The target was a bacterial PPC domain-containing protein, and the binder was an antibody Fv. The site centred on a helix, with neighbouring strands and loops around it. Structures and outcomes here were all computed, so every statement about binding is a prediction with no affinity measurement behind it.

Target sequence: MHYRLLDEHDGRRTYAVALQIGESVMSTLTALARELSLVGSSVAGIGGFQSATLGYFDWERTNFIENRVDEQVELLSFQGNIAEGEGGEPKIHAHVVLGRSDATTRGGHLVEAIVRPTMELIITESPEHLHRAHDSATGLVLLKP

Starting Fv: VH: QVQLQQSGPELVRPGASVKMSCKASGYKFTNRNFHWVKQRPGQALEWIGMIRSGNGKTTLNQKFRGKATLNVDKSSNTAYMQLSSLTSEDSAVYYCARLGIVPSYWGQGTTLTVSS VL: DIQMTQSPASLSASVGETVTITCRASENVLMAVTWYQQKQGKSPQLLVYNTPFLVEGVPSRFSGSGSGTQFSLKINSLQPEDFGGYFCQHGYKVPLTFGGGTKLEVK

Modelled complex:
């Protein structure tokens, strides 16, 4: 993984980030967020995955259904944010759209993915923090502006 | 170049408190978290906790709640750790560090000796 | 808390030998395992992050592998500078925890 600070103005920081082949997306981004003290970021990206695990929130069970995408895919859209969790740990929440070889798509909440050949991200850290906290009504860790 | 310079060795009596420092240079201090790590001779490293330099918010390992207090001084680019109610179990080398997937920066360590 | 069980605790080897150090996590940590080298009296230095990825400047004779709960660091063709301490660490969630360490000594 490589990154570069592109700009910093009035406490706002913008980074370019490139993940290498074989890196796990959520583990790498969590470690990067911890290193860079990111607690109020927007994240957008494109790239490719060799595999991914997607989540879907099942309201009837109040839990996630996990779906494996065990094939090479195009990362058409990565949309997410980084917020501060209750313990001060960065929490990454992202949804993706994945393109298959026949141009059909799959999408969902990103649980984890393995990069192939690259994932290209822009991360913008706001000078104000974003917070996530447990929500008793849903059982989820939700963004609390 | 990034450097984390820690305060010198401490020799203290049981029951006392000690405050050690970690001065950062070569990067923007407010854009990073500071971690503190304990190493006793012949034992595993223990993560004490972290502090966000930008606002002083701390996350402590539950094991060190009531033992360790973390602070920062943004004007001097310095992180501090205070250890209270010292016992022989607190004798160790203490590191400050920038941890993560690119953590190449550790302080040189501060040796604390607690003896009567 | 996630426990990291590292083995062996000590290892004697000769220059030119190949050695393997293992870490077992008590819970699934995905690929979030980091390996450090620590020379006696020195601070730890990062070798490998997120399981197989070498830090820039680390020799290619070092390799990390594993996933989930089982991880290893392999050092091919040991050089004199490779003797010292080695630790694994998970970065999956706080508290961050370390393996018990391995002391690699020259035979």
């Amino acid at each position: 993984m490589h990154y570069r600070l592109l700009d910093e103005h009035d406490g706002r920081r913008t980074y370019a980030v490139a993940l290498q082949i074989g890196e796990s997306v959520m583990s790498t981004l969590t470690a990067l967020a911890r290193e860079l003290s990111l607690v109020g970021s927007s994240v957008a990206g494109i790239g490719g995955f060799q595999s991914a695990t997607l989540g879907y929130f099942d309201w009837e069970r109040t839990n996630f259904i996990e779906n494996r995408v065990d094939e090479q895919v195009e990362l058409l859209s990565f949309q997410g944010n980084i917020a501060e969790g209750e313990g001060g740990e960065p929490k990454i929440h992202a949804h993706v759209v994945l393109g298959r070889s026949d141009a059909t798509t799959r999408g969902g909440h990103l649980v984890e993915a393995i990069v192939r050949p690259t994932m290209e991200l822009i991360i913008t850290e706001s000078p104000e923090h974003l917070h996530r906290a447990h929500d008793s009504a849903t059982g989820l860790v939700l963004l609390k502006p | 170049q990034v450097q984390l310079q820690q305060s010198g060795p401490e020799l203290v009596r049981p029951g006392a408190s000690v405050k050690m420092s970690c001065k950062a240079s070569g990067y923007k201090f407010t854009n990073r978290n500071f971690h503190w790590v304990k190493q006793r001779p012949g034992q595993a490293l223990e993560w004490i906790g972290m502090i966000r330099s930008g606002n002083g918010k701390t996350t402590l390992n539950q094991k060190f709640r009531g033992k360790a207090t973390l602070n920062v001084d943004k004007s001097s680019n310095t992180a501090y750790m205070q250890l209270s109610s010292l016992t022989s179990e607190d004798s160790a080398v203490y590191y400050c560090a920038r941890l993560g997937i690119v953590p190449s920066y550790w302080g040189q360590g501060t040796t604390l000796t607690v003896s009567s | 808390d996630i426990q990291m069980t590292q083995s062996p605790a000590s290892l004697s080897a000769s220059v030119g030998e190949t050695v393997t150090i293992t870490c077992r996590a008590s819970e699934n940590v995905l690929m979030a395992v980091t390996w450090y080298q620590q020379k006696q009296g020195k601070s730890p230095q990062l070798l490998v992050y997120n399981t197989p990825f070498l830090v820039e400047g680390v020799p290619s004779r070092f390799s990390g592998s594993g996933s989930g709960t089982q991880f290893s660091l392999k050092i091919n063709s040991l050089q004199p500078e490779d003797f010292g301490g080695y630790f694994c660490q998970h970065g999956y969630k706080v508290p961050l925890t370390f393996g018990g360490g391995t002391k690699l000594e020259v035979k």

Heavy and light chain residues carry the prefixes H: and L:, target residues carry none, and numbering is sequential along each chain. The starting Fv, the initial lead, covered the helical stretch from S27 to L36, reaching E8, R13 and E84 on one side and Q20 to S24 on the other.

The first design combined H:T59N in CDR-H2 with L:Y49V in the framework. H:T59 had hydrogen-bonded to the G87 backbone, and L:Y49 to Q20 and the M1 backbone. The pair was predicted to weaken binding greatly and was dropped. No reliable pose emerged. Valine cannot replace tyrosine's hydroxyl, but either change could have been responsible.

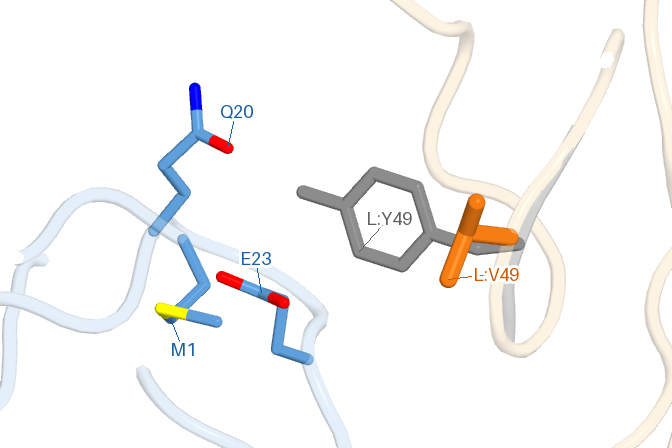
L:Y49V laid onto the earlier pose near M1, Q20 and E23, with the old side chain gray, the new one orange and target residues blue. The close-ups each come from a single predicted structure, whose polar contacts are dashed; the discussion ignores those that don't recur across predictions.

H:N55K lengthened a CDR-H2 residue that rested against H129. It came out far behind in the prediction, leaving the lead unchanged. Its placement was too uncertain to read contacts from. A long cation may have fitted poorly between H:R52 and H:K57, both already positive.

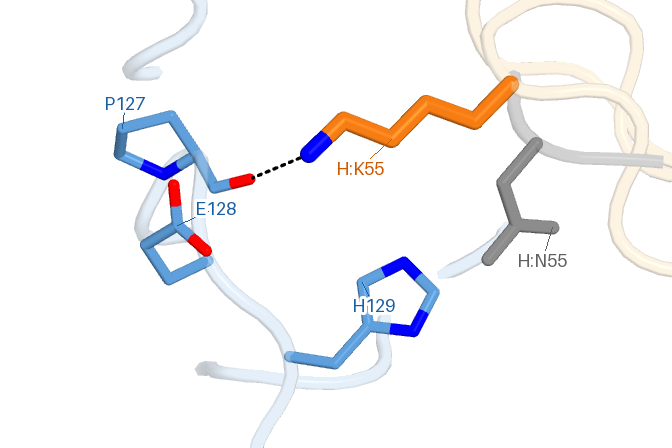
H:N55K with target residues P127, E128 and H129.

One position earlier, H:G54K added a side chain where glycine had made no consistent contact. This was predicted to strengthen binding greatly and became the current lead. The lysine hydrogen-bonded to the P127 backbone and lay against H129, while H:H35 lost contact with R34. Reaching an unused backbone group on this loop probably supplied the gain.

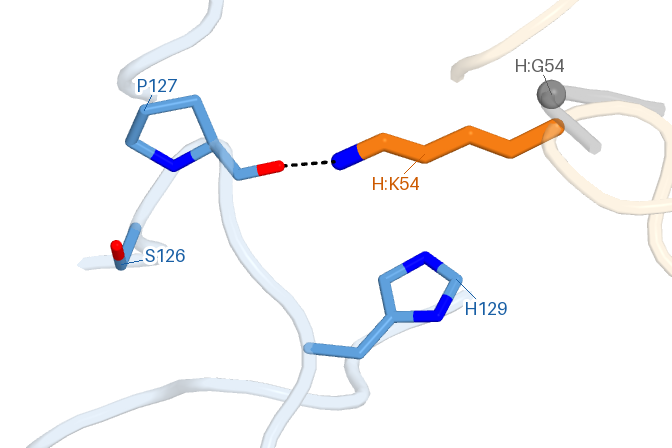
H:G54K with target residues S126, P127 and H129.

In CDR-H1, H:R32F replaced an arginine that, in the current lead, hydrogen-bonded to Y3 and touched L36. The design came out ahead in the prediction and was carried forward. Phenylalanine sat against E35 and L36, and H:N33 gained a backbone-to-backbone hydrogen bond with E35, although H:N55 lost its hold on H129. The ring probably suited the nonpolar surface at the helix end, and it removed a positive charge from the vicinity of R13.

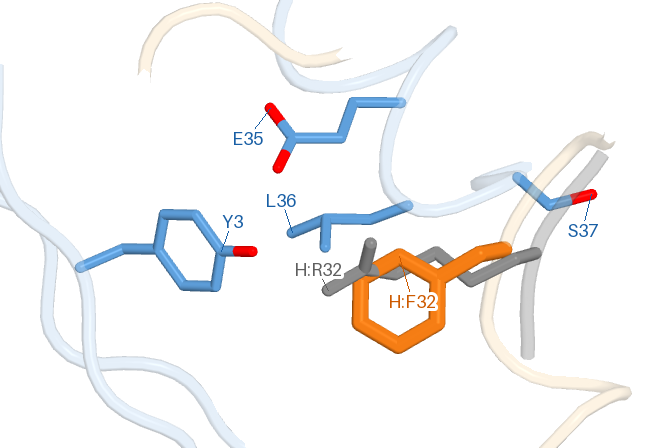
H:R32F with target residues Y3, E35, L36 and S37.

H:G100N altered a CDR-H3 glycine that only grazed E35. The change was predicted to impair binding and was not kept. Both the asparagine and H:H35 now hydrogen-bonded to E35, but contacts from H:F32 to E35, H:I101 to M1 and H:T59 to G87 disappeared. The added side chain seemed to have bought its polar contacts by disturbing the surrounding fit.

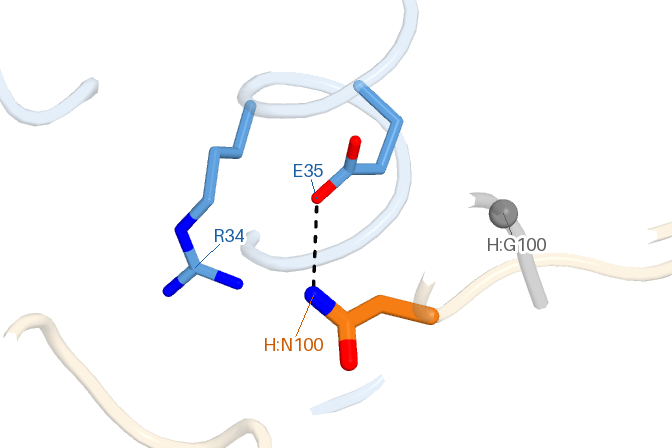
H:G100N with target residues R34 and E35.

L:K93R exchanged one cation for another at a CDR-L3 position in faint contact with R34. Predicted binding was essentially unchanged, and the lead stayed. Arginine remained just as peripheral, which probably left it little to contribute.

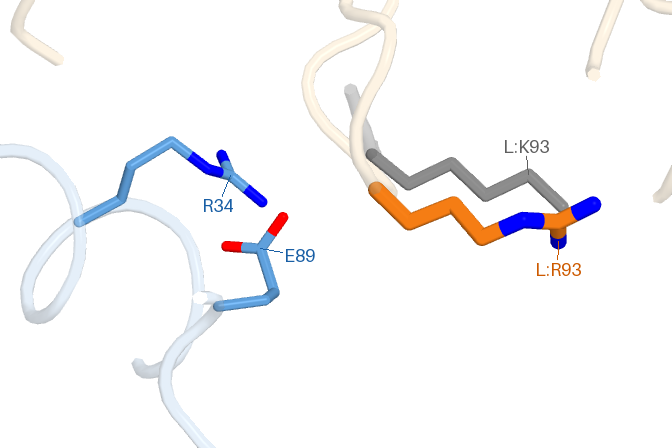
L:K93R with target residues R34 and E89.

The next design paired H:F32I with L:G91S in CDR-L3. The phenylalanine had covered E35 and L36, and the glycine backbone had hydrogen-bonded to R34. Binding was predicted to weaken sharply, so neither change was retained. The complex could not be modelled with confidence. Branched isoleucine may have been a poor substitute for a flat ring, or serine may have crowded R34; the design could not separate these possibilities.

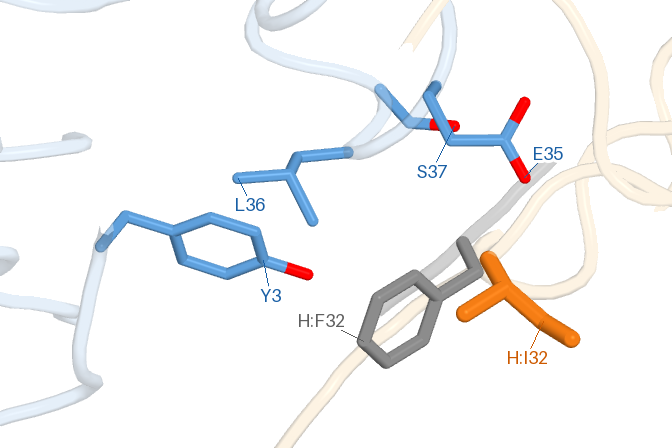
H:F32I with target residues Y3, E35, L36 and S37.

H:N33V removed a CDR-H1 amide from a residue that hydrogen-bonded to S37 and to the backbones of R34 and E35. It came out level in the prediction and was not adopted. Valine nestled against all three residues and kept the backbone bond to E35, while H:N55 regained a hydrogen bond to H129. Close packing apparently could stand in for the lost polar contacts.

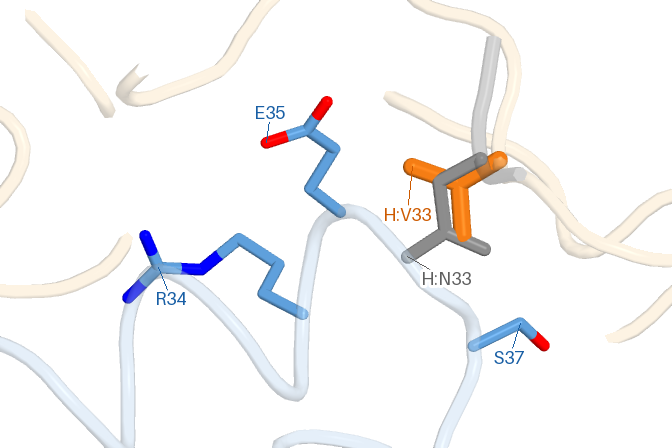
H:N33V with target residues R34, E35 and S37.

At the base of CDR-H3, H:R98L replaced an arginine that just brushed Y3. This design fell far behind in the prediction and was discarded. It gave no dependable pose, and so faint a contact did not explain the loss. Arginine here often supports the CDR-H3 conformation in antibodies, a role leucine might not have filled.

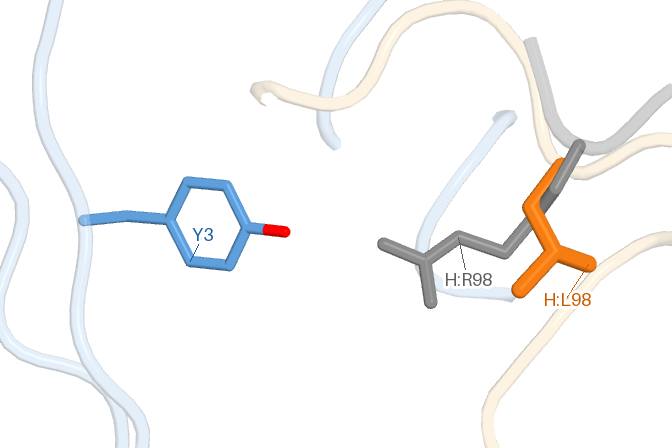
H:R98L with target residue Y3.

H:V102N in CDR-H3 was then combined with L:F53Y in CDR-L2. The valine had lightly touched Y3 and E35, and the phenylalanine had lain against Q20 and E23. Together they were predicted to improve binding, and both entered the current lead. Tyrosine kept the ring contacts and added a hydrogen bond to the I21 backbone, although L:Y49 lost its bond to M1. H:N102 made no lasting contact. The new hydroxyl was a plausible explanation, but neither change was tested alone.

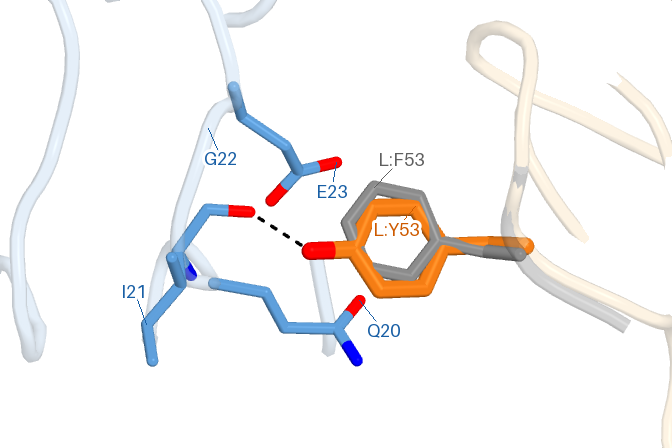
L:F53Y with target residues Q20, I21, G22 and E23.

Another design joined H:F32M, at the ring covering E35 and L36, with L:V94A, at a CDR-L3 valine touching R34 and E89. A large weakening of binding was predicted, and the lead was retained. Methionine only skimmed E35 and S37, and alanine gave up the valine's packing while making a backbone hydrogen bond to E89. H:K54 also lost its bond to P127. Reduced packing at either changed position could have loosened the interface.

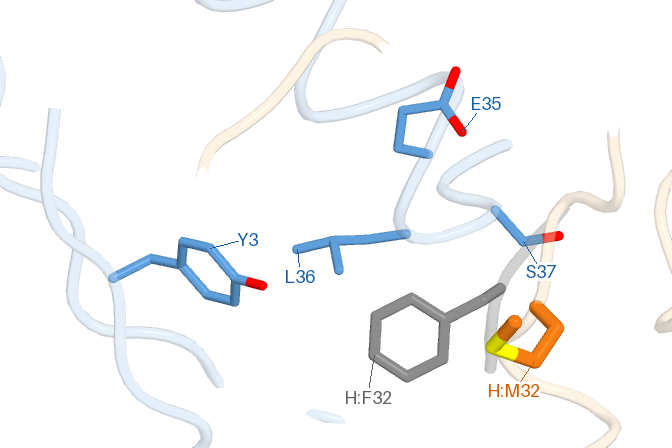
H:F32M with target residues Y3, E35, L36 and S37.

H:N55D put a negative charge on a residue that by now hardly reached H129. The prediction showed no real difference, so asparagine stayed. Aspartate sat near the like-charged E84, and H:R52 traded its hydrogen bonds to S37 and G88 for packing against S37. Taken with H:N55K, this suggested that the position tolerated a short side chain better than a long, positive one.

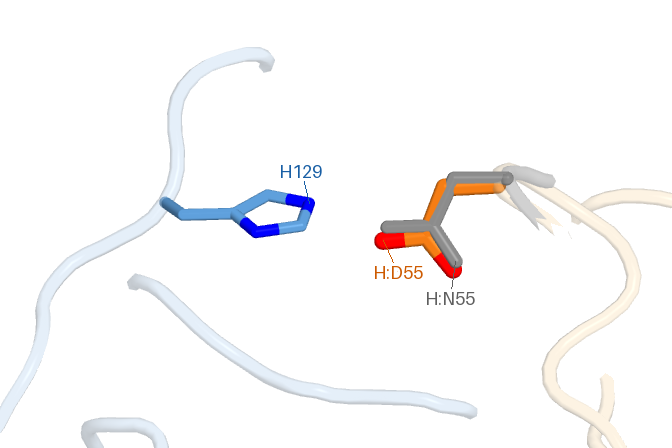
H:N55D with target residue H129.

H:R98K and L:L96Q changed residues in marginal contact with Y3 and R34, respectively. The combination was predicted to impair binding severely and was set aside. Lysine had no stable target contact, and the CDR-L3 glutamine only grazed R34 and E35. H:H35 gained a hydrogen bond to E35, but H:F32 lost contact with E35 and H:K54 with P127. Either change may have disturbed the support beneath the loops, so a specific need for arginine remained unproven.

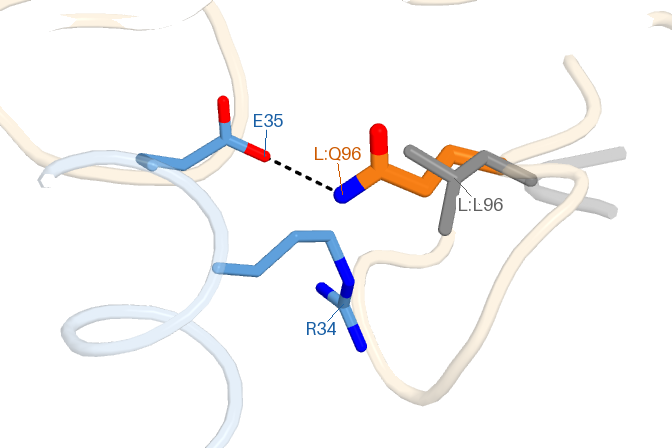
L:L96Q with target residues R34 and E35.

L:V94L enlarged the valine lying against R34 and E89. It left predicted binding about the same and was not carried forward. Leucine kept both contacts and added a backbone hydrogen bond to E89, while H:R52 lost its bond to G88. There seemed to be room for extra bulk but no reward for it.

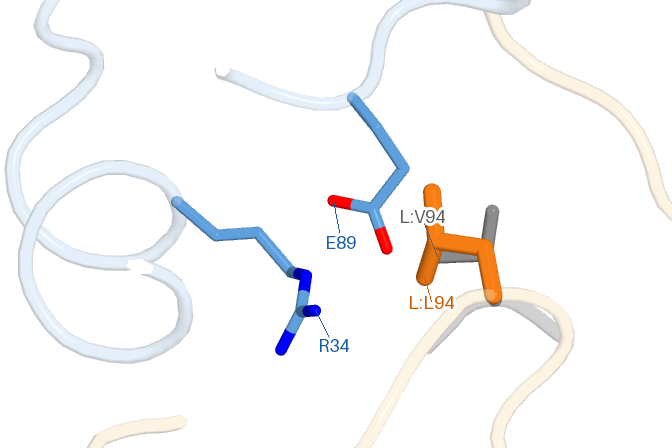
L:V94L with target residues R34 and E89.

The best design overall carried H:G54K, H:R32F, H:V102N and L:F53Y. It came out far ahead of the starting Fv in the prediction, with a confidently modelled interface.

Final Fv: VH: QVQLQQSGPELVRPGASVKMSCKASGYKFTNFNFHWVKQRPGQALEWIGMIRSKNGKTTLNQKFRGKATLNVDKSSNTAYMQLSSLTSEDSAVYYCARLGINPSYWGQGTTLTVSS VL: DIQMTQSPASLSASVGETVTITCRASENVLMAVTWYQQKQGKSPQLLVYNTPYLVEGVPSRFSGSGSGTQFSLKINSLQPEDFGGYFCQHGYKVPLTFGGGTKLEVK

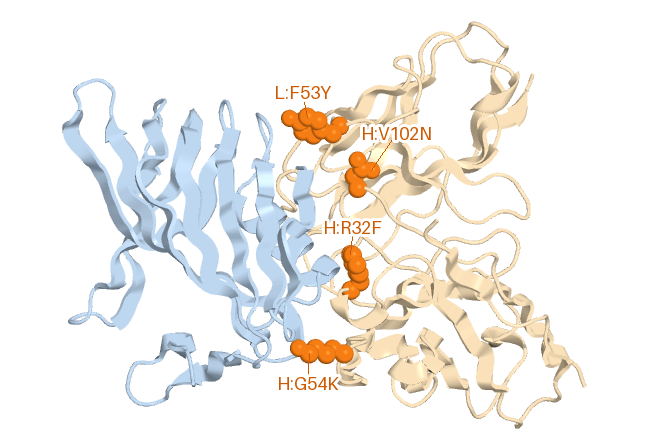
The final complex, with the target pale blue, the binder pale orange and side chains differing from the start shown as orange spheres.

The predictions favoured a binder that covered the helix closely and reached backbone groups on the nearby loops. The clearest preferences were lysine at H:54, reaching P127, and phenylalanine at H:32, against E35 and L36. Tyrosine at L:53, bonding to I21, was favoured jointly with H:N102. Asparagine or valine served at H:33, and valine or leucine at L:94. Other modelled contacts were never varied: H:K28 and H:N31 at E8, H:R52 and H:K57 at E84, and H:I101 against M1, A31 and L32.

The predictions argued against lysine at H:55, asparagine in place of H:G100 and leucine in place of H:R98. They also urged caution over replacing H:F32 with an aliphatic residue or altering H:T59, L:Y49, L:G91 or L:L96, and over shrinking L:V94, though that evidence came only from paired changes. Extra hydrogen bonds to E35 were not worth disturbing the packing around it.